# Mutating a minibinder against a Comamonas DUF4157 protein

The target, a DUF4157 domain-containing protein from Comamonas (possibly a single domain of it): MLWRRLLPAEQGFVLQHFGAQQGGWLAQQVRLGLRRVGDTRRALCLNGGWLSFPRACYGGASLQAPLRLDHAAVAGLFAHELLHQLQRSQGLPVTRQAVALHARQLLPGWLGGRDPYAYRAGHSARERLRQFWQAQVEQQAQMWQDHVQALVAGRPDPAWAGVARAVQAGRLRRR

The starting binder, 64 residues long: SEEDMDYLDRQLFIVSIVVYPLYRAALAILGEEKEDYLKDYFDKLRWFLYFLTIEEFEKEIANR

Co-folded model of the target and the binder:
Amino acid sequence: MLWRRLLPAEQGFVLQHFGAQQGGWLAQQVRLGLRRVGDTRRALCLNGGWLSFPRACYGGASLQAPLRLDHAAVAGLFAHELLHQLQRSQGLPVTRQAVALHARQLLPGWLGGRDPYAYRAGHSARERLRQFWQAQVEQQAQMWQDHVQALVAGRPDPAWAGVARAVQAGRLRRR
Amino acid sequence: SEEDMDYLDRQLFIVSIVVYPLYRAALAILGEEKEDYLKDYFDKLRWFLYFLTIEEFEKEIANR
């Protein structure tokens, strides 16, 4: 399996969205790989900064090609997995919650099966930031994904301003 | 390390090739009208097993 560091355009993306401090750290830690055989629609985030993405996410369907960060869905997915790395660096239980959430998805809906990615968007920057701080780790990553995906798609939402400032400051939880 | 990550990738691949025959067996027993339900269920099972495998791998690395 080939693994590589971020290319300059990918580093620029990380710095743009996570800021100089958090983005700089992420850019140094992250390694990219191709998903093996199996589901080509899902990314995987591993401890230690190892991220794997489907071939379709890369510009030439090759690990040597840059991620298609001009495509909103790919940019959002990359941002999602990058937030998980920041969460892991702060001791948040990303892998353990993923195990629990995926086990819960095997339950019938009447036993409390829930979409682990669902959240209710607040209308103001302050309300949305409060929701972000209180959210489960997967919901935080989904909120960040939705923010970045909207930006790349040309549909910025000012209600994300509080969340964006918090992420760039490395504040994934309320004090 | 890259060698540890290649090992993990191989373990995740093994999960995929184990789950697929189980899906095929369930489909043969329950019938083709259940195909969409079974695809969804076994995809969820596969991802659950992936994350269990990742958790065990991370524990092994942490114990070094």

The target site combines a helical face running from Arg88 to Leu106, strand residues including Leu44, Leu46 and Trp50, and a charged loop spanning Arg35 to Arg42. The binder's first helix lies against the strands and loop, while its second also reaches the helical face.

All structures and binding effects here are computed rather than measured, and may be mistaken. Each trial mutates the running best, initially the starting binder, and its mutations carry forward only if the variant outranks it.

## Trial 1

In the second helix, Ile54 changes to Tyr and Glu55 to Met. Ile54 rests on target Leu44 and Leu46, and Glu55 on target Thr95 and Val99.

The variant is less likely to bind, by the model, which cannot place it confidently. Tyrosine may crowd the target leucines, but methionine could also be responsible.

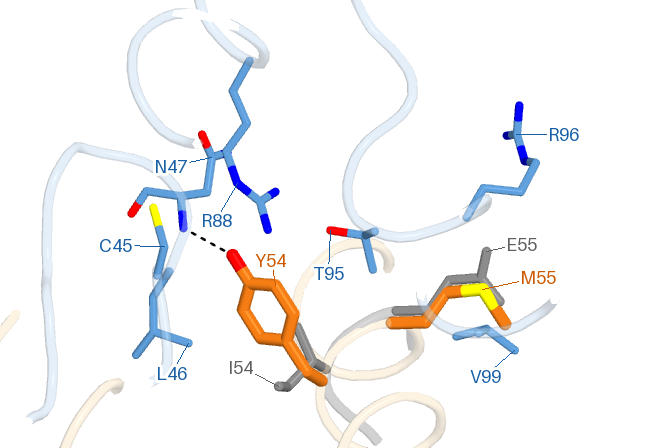
Ile54 to Tyr and Glu55 to Met near target Leu46, Thr95 and Val99, with old side chains gray, new ones orange and target residues blue. These views use one predicted model apiece and draw its polar contacts as dashes; the text follows the consensus of the predictions, so the two can differ.

## Trial 2

Tyr50 changes to His, Phe51 to Leu and Glu55 to Tyr. Tyr50 has no stable contact, Phe51 meets target Leu44, Ala98, Val99 and His102, and Glu55 meets target Thr95 and Val99.

The modelled interface improves greatly, making this the running best. Leu51 retains target Ala98 and His102, Tyr55 adds target Arg96, and His50 grazes target Asp39. Binder Phe48 now reaches target Val99. A smaller residue at 51 and a broad ring at 55 may fit the helical face better, although their contributions cannot be separated.

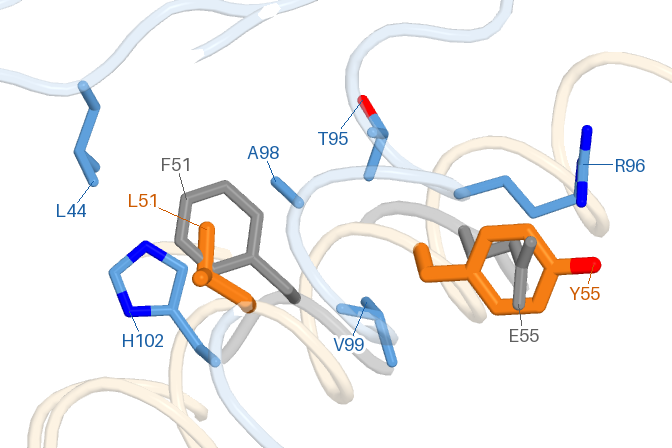
Phe51 to Leu and Glu55 to Tyr beside target Thr95, Arg96, Ala98, Val99 and His102.

## Trial 3

Lys44 changes to Asn, Trp47 to Gln and Leu51 to Ile. Lys44 touches target Gln105, Trp47 target Arg42 and His102, and Leu51 target Ala98 and His102.

Predicted affinity falls sharply, and no reliable pose emerges. Losing the large indole ring may matter, as may isoleucine's branching close to the backbone.

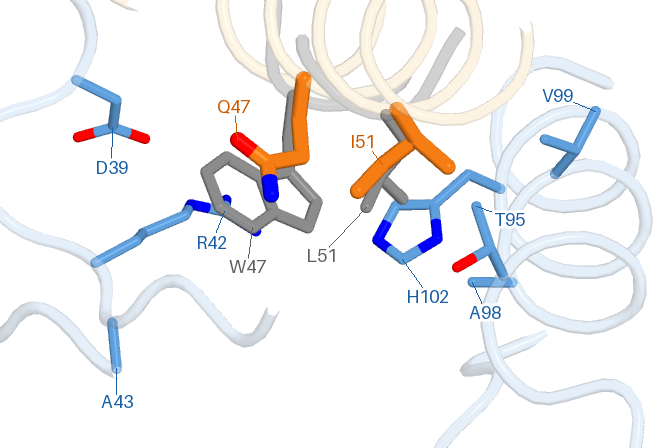
Trp47 to Gln and Leu51 to Ile beside target Arg42, Ala98 and His102.

## Trial 4

Leu51 changes to Gly, Leu52 to Val and Glu58 to Asp. Leu51 sits on target Ala98 and His102, and Leu52 brushes target Val99. Glu58 forms a salt bridge with target Arg88 and hydrogen bonds with target Thr95 and the Asn47 backbone.

The combination is predicted to be strongly deleterious, leaving the binder's position uncertain. Glycine removes packing surface and tends to destabilize helices, while aspartate may be too short for glutamate's partners.

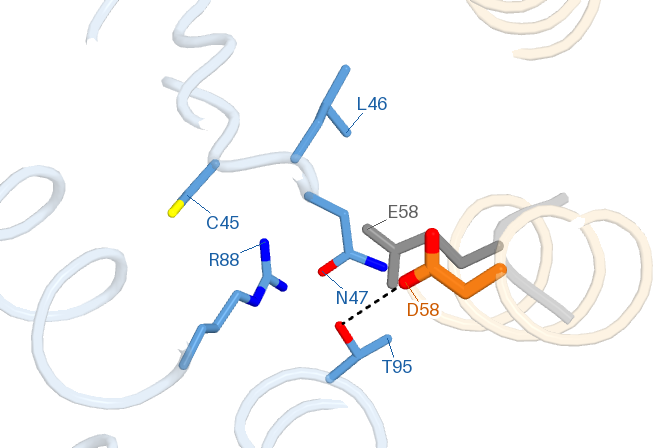
Glu58 to Asp near target Asn47, Arg88 and Thr95.

## Trial 5

Met5 changes to Tyr, Trp47 to Phe and His50 to Ser. Met5, in the first helix, contacts target Trp3, Leu46 and Trp50. Trp47 lies against target Arg42 and His102, and His50 skims target Asp39.

Predicted affinity is essentially unchanged, so the running best stands. Tyr5 loses target Trp3 but hydrogen bonds to the target's Asn47 backbone. Phe47 keeps tryptophan's partners and adds target Leu44, while Ser50 makes no lasting contact. A smaller aromatic ring seems adequate at 47.

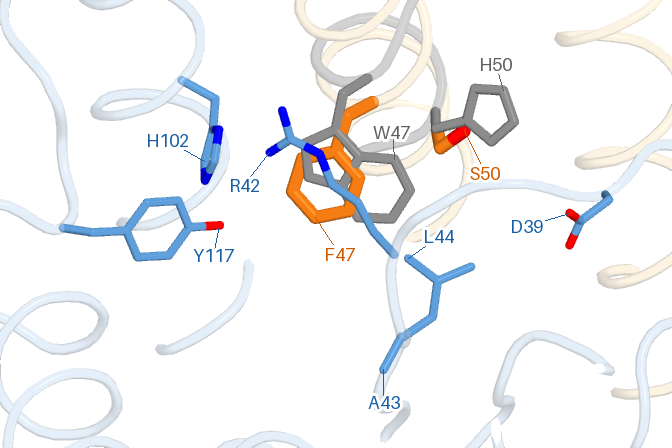
Trp47 to Phe and His50 to Ser near target Asp39, Arg42, Leu44 and His102.

## Trial 6

Phe13, which covers target Val37, changes to Arg. Leu51, against target Ala98 and His102, changes to Ala.

By the model, binding becomes much less likely, with no dependable pose. Alanine may leave a gap, and arginine could be repelled by the target's arginine-rich loop.

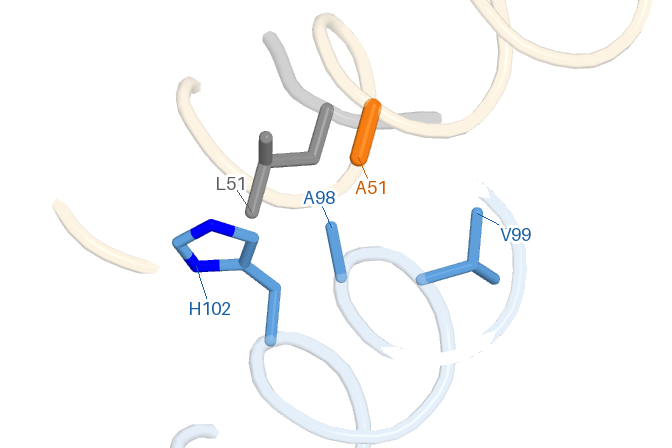
Leu51 to Ala beside target Ala98, Val99 and His102.

## Trial 7

Lys44 changes to Thr and Phe48 to His. Lys44 touches target Gln105, while Phe48 spans target Val99, His102, Ala103 and Leu106.

The modelled interface deteriorates severely, and the binder cannot be confidently positioned. Histidine probably suits this largely nonpolar patch poorly, and threonine may also weaken the helix.

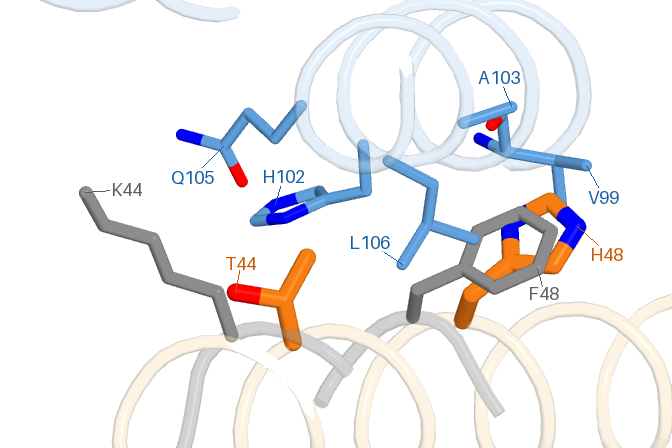
Phe48 to His and Lys44 to Thr beside target Val99, His102, Ala103, Gln105 and Leu106.

## Trial 8

Phe48 changes to Leu and Leu51 to Phe, exchanging side chains. Both touch target His102, with Phe48 also covering target Val99, Ala103 and Leu106, and Leu51 target Ala98.

The exchange is predicted to be highly deleterious. Leu48 loses target Leu106. Phe51 gains target Val99, as does binder Leu52, but binder Tyr55 loses it. With composition unchanged, the placement of the large ring appears to matter.

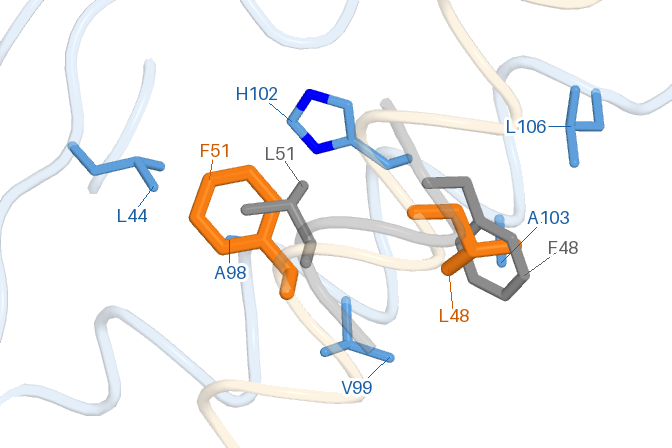
Phe48 to Leu and Leu51 to Phe beside target Ala98, Val99, His102, Ala103 and Leu106.

## Trial 9

Asp6 changes to Ile, Phe13 to Leu and Trp47 to Gln. Asp6 pairs with target Arg36, Phe13 contacts target Val37, and Trp47 meets target Arg42 and His102.

Predicted affinity drops steeply, without a trustworthy pose. A salt bridge and both aromatic side chains disappear together, so the cause is unresolved.

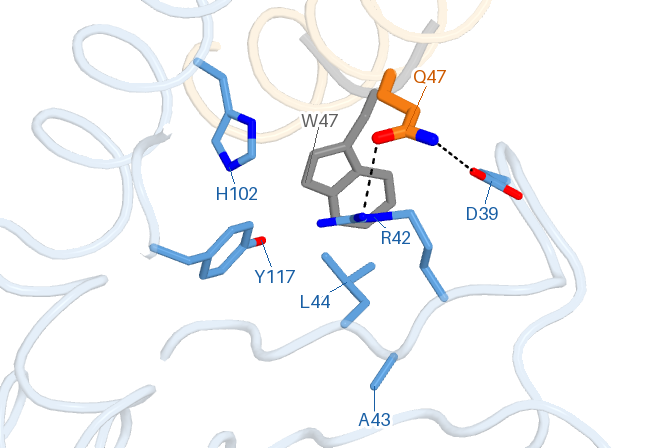
Trp47 to Gln near target Asp39, Arg42 and His102.

## Trial 10

Leu52 changes to Glu and Glu58 to Asp. Leu52 lightly touches target Val99, and Glu58 links target Asn47, Arg88 and Thr95.

This variant is far less likely to bind, by the model, and has no well-defined placement. Asp58 is shared with trial 4, which suggests that reach matters as well as charge, although Glu52 may also be unwelcome beside a valine.

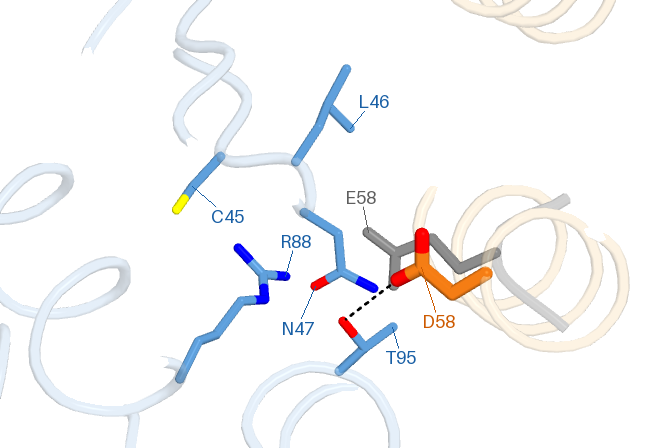
Glu58 to Asp among target Leu46, Asn47, Arg88 and Thr95.

## Trial 11

Leu8 changes to Lys, Tyr41 to Val and Leu45 to Phe. Leu8 rests on target Leu46, and the other two on target Leu106.

The modelled interface deteriorates markedly. Lys8 and Phe45 keep their partners, but Val41 scarcely reaches its own. Despite new first-helix contacts, binder Phe48 loses target Val99, and binder Glu58 its bond to the target's Asn47 backbone. Placing a charge against leucine may be costly, as may shrinking residue 41.

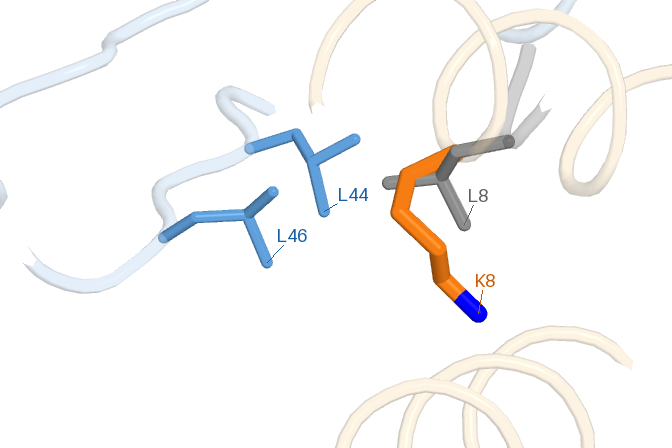
Leu8 to Lys beside target Leu44 and Leu46.

## Trial 12

Asp9 changes to Glu and Ser16 to Glu. In the running best, Asp9 forms a salt bridge with target Arg35, and Ser16 grazes target Gly38 and Asp39.

Predicted affinity rises, and both mutations carry forward. Glu9 pairs with target Arg36 instead and lies against target Val37, while Glu16 settles on target Gly38. Longer acidic side chains plausibly suit this positively charged loop.

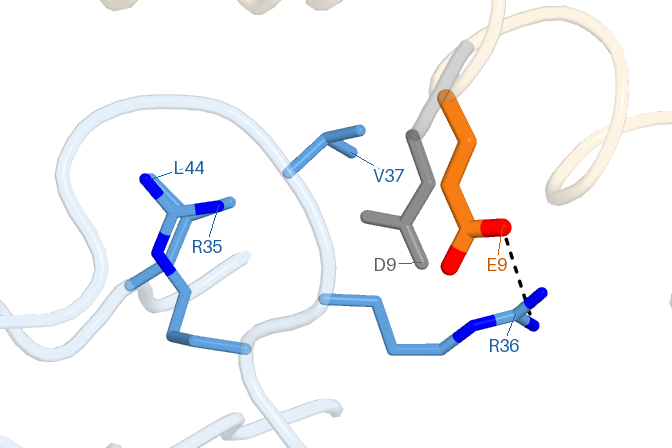
Asp9 to Glu near target Arg35, Arg36 and Val37.

## Trial 13

Glu2 changes to His, Gln11 to Lys and Tyr41 to Phe. Glu2 touches target Leu2, Gln11 has no regular partner, and Tyr41 meets target Leu106.

The set is predicted to be beneficial and joins the running best. His2 contacts target Met1, Lys11 still has no partner, and Phe41 stays on target Leu106. These small contact differences do not clearly explain the gain.

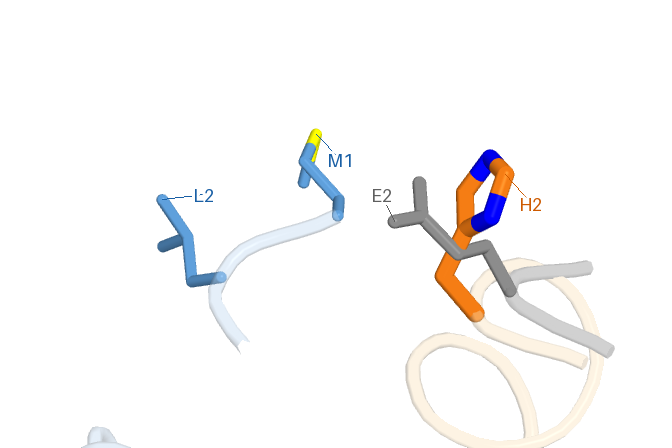
Glu2 to His beside target Met1 and Leu2.

## Trial 14

Glu16 changes to Arg, Phe48 to Gln and Phe57 to Val. Glu16 lies on target Gly38, Phe48 covers the target patch from Val99 to Leu106, and Phe57 brushes target Leu46.

The model makes binding far less likely. Gln48 hydrogen bonds to the target backbone at Val99 and Ala103, while Arg16 and Val57 make only glancing contacts. Binder Leu8 shifts from target Leu46 to Leu44, and binder Asp43 loses its salt bridge to target Arg42. The new hydrogen bonds may not repay the lost aromatic packing, and Arg16 adds positive charge near a basic loop.

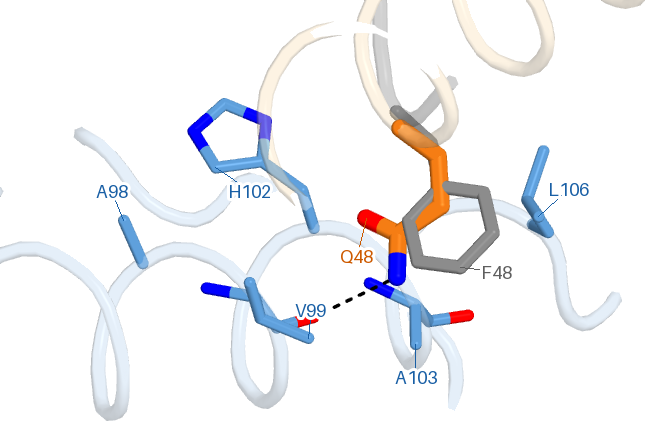
Phe48 to Gln beside target Val99, His102, Ala103 and Leu106.

## Trial 15

Asp6 changes to Thr, Asp43 to Gln and Arg46 to Lys. Asp6 forms a salt bridge with target Arg36, Asp43 with target Arg41 and Arg42, and Arg46 with target Asp39.

Together they are predicted to be neutral and are not retained. None of the replacements holds a target contact. The bridges may be worth little, or their loss may be offset by relieved repulsion, since binder Asp43 lies near target Asp39 and binder Arg46 near target Arg41.

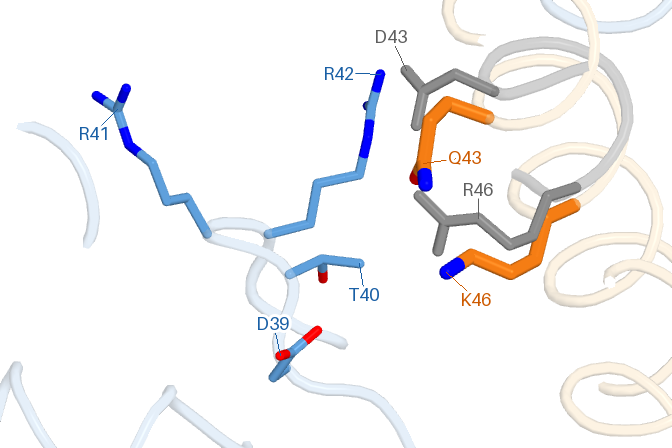
Arg46 to Lys and Asp43 to Gln near target Asp39, Arg41 and Arg42.

## Trial 16

Asp40, which has no steady partner, changes to Ser. Trp47, now against target Asp39, Arg42 and His102, changes to Gln.

Predicted affinity falls. Ser40 remains free of the target, while Gln47 loses target Asp39 and hydrogen bonds to target Tyr117. Further along, binder Glu58 loses its salt bridge with target Arg88. An aromatic ring at 47 may help seat the whole helix, consistent with the tolerated Phe47.

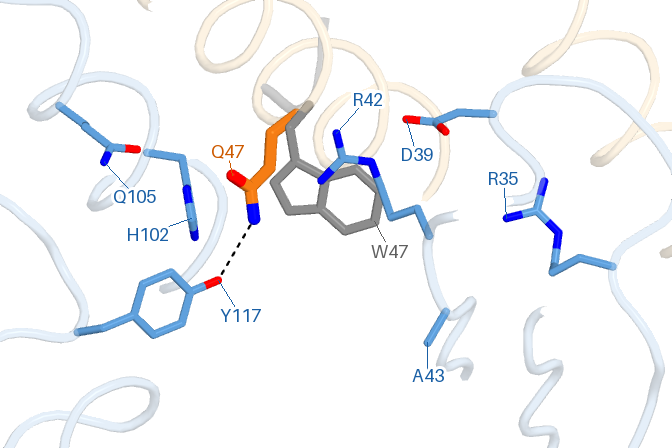
Trp47 to Gln near target Asp39, Arg42, His102 and Tyr117.

## Trial 17

Asp6 changes to Leu and Glu58 to Ser. Asp6 pairs with target Arg36, and Glu58 engages target Leu46, Asn47, Arg88 and Thr95.

The pair is predicted to be severely deleterious, and no convincing pose remains. Since the Asp6 bridge was dispensable in trial 15, the short, uncharged Ser58 is the likelier cause.

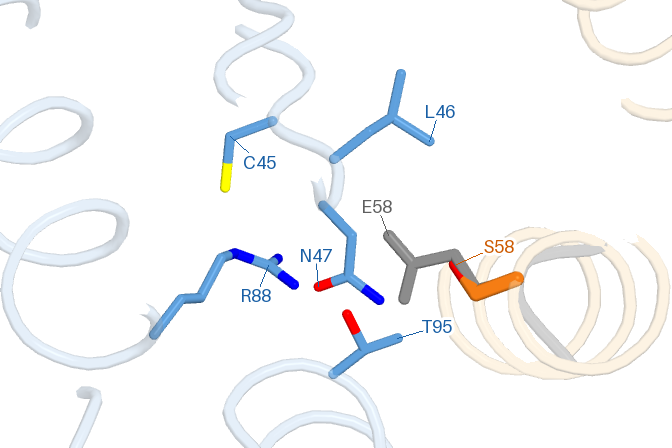
Glu58 to Ser near target Asn47, Arg88 and Thr95, with the variant laid onto the earlier design's pose.

## Trial 18

Leu51 changes to Val and Glu58 to Leu. Leu51 contacts target Ala98 and His102, while Glu58 bonds with target Asn47, Arg88 and Thr95.

Predicted affinity declines greatly, and the binder's placement is unresolved. Leucine cannot reproduce glutamate's polar bonds, and valine may be too short at 51.

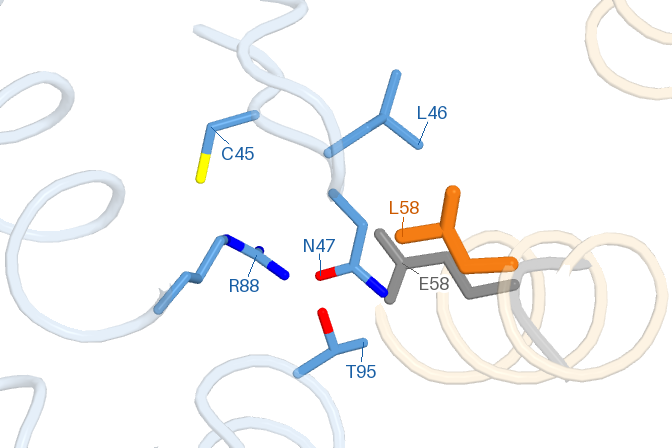
Glu58 to Leu near target Asn47, Arg88 and Thr95, with the variant superimposed on the earlier design's pose.

## Trial 19

Glu9 changes to Tyr, Glu16 to Asn and Leu51 to Tyr. Glu9 meets target Arg36 and Val37, Glu16 target Gly38, and Leu51 target Ala98 and His102.

The modelled interface deteriorates substantially. Tyr9 reaches target Met1, Trp3, Arg35 and Leu46 and hydrogen bonds to target Ser52, while Asn16 only skims the loop. Tyr51 adds target Val99, but binder Phe48 loses that contact and binder Trp47 loses target His102. The bulky Tyr51 may displace its neighbors, and the salt bridges to target Arg36 also disappear.

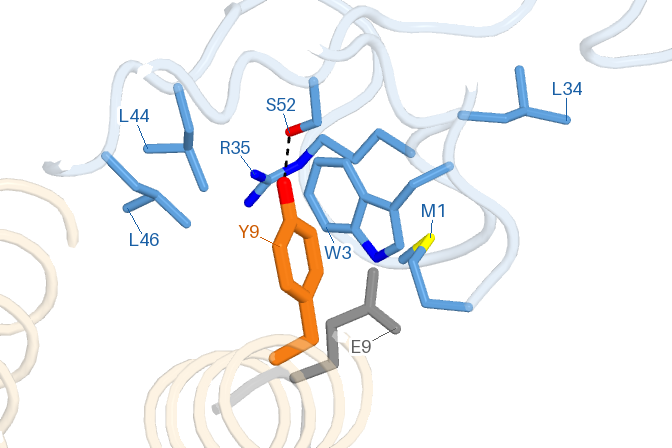
Glu9 to Tyr near target Met1, Trp3, Arg35, Leu46 and Ser52.

## What the predictions favor

The overall best comes from trial 13 and includes the mutations of trials 2 and 12: SHEDMDYLERKLFIVEIVVYPLYRAALAILGEEKEDYLKDFFDKLRWFLHLLTIYEFEKEIANR

Its modelled interface is confident, and its predicted affinity is far above that of the start.

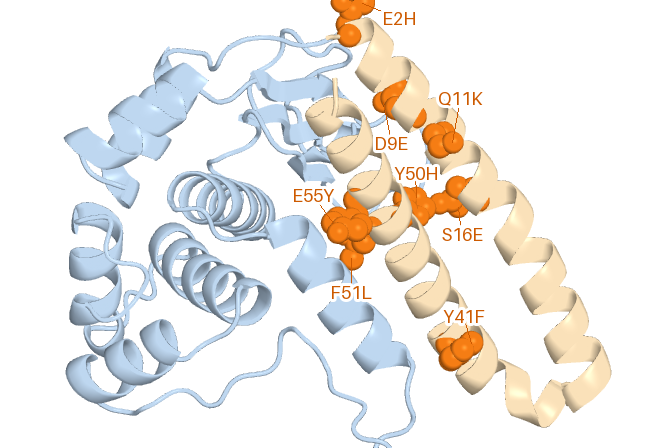
The final complex, with the target pale blue, the binder pale orange and side chains that differ from the start shown as orange spheres.

Because mutations came in groups, individual preferences remain inferences. The second helix appears to carry the interface. Against the target's helical face, the predictions favor an aromatic residue at binder position 47, phenylalanine at 48, leucine at 51 and tyrosine at 55. At 58 they favor glutamate, with the length and charge to join target Asn47, Arg88 and Thr95.

Around this core, the favored design places nonpolar residues at binder positions 5, 8 and 54 against target Leu46, and at 41 and 45 against target Leu106. Glutamates at 9 and 16 face the basic loop, while binder positions 6, 43, 46 and 50 seem more tolerant.

The predictions argue against shortening or neutralizing binder Glu58, putting polar residues at 47 or 48, making 51 smaller, bulkier or branched near the backbone, and adding positive charge beside the target's arginine-rich loop.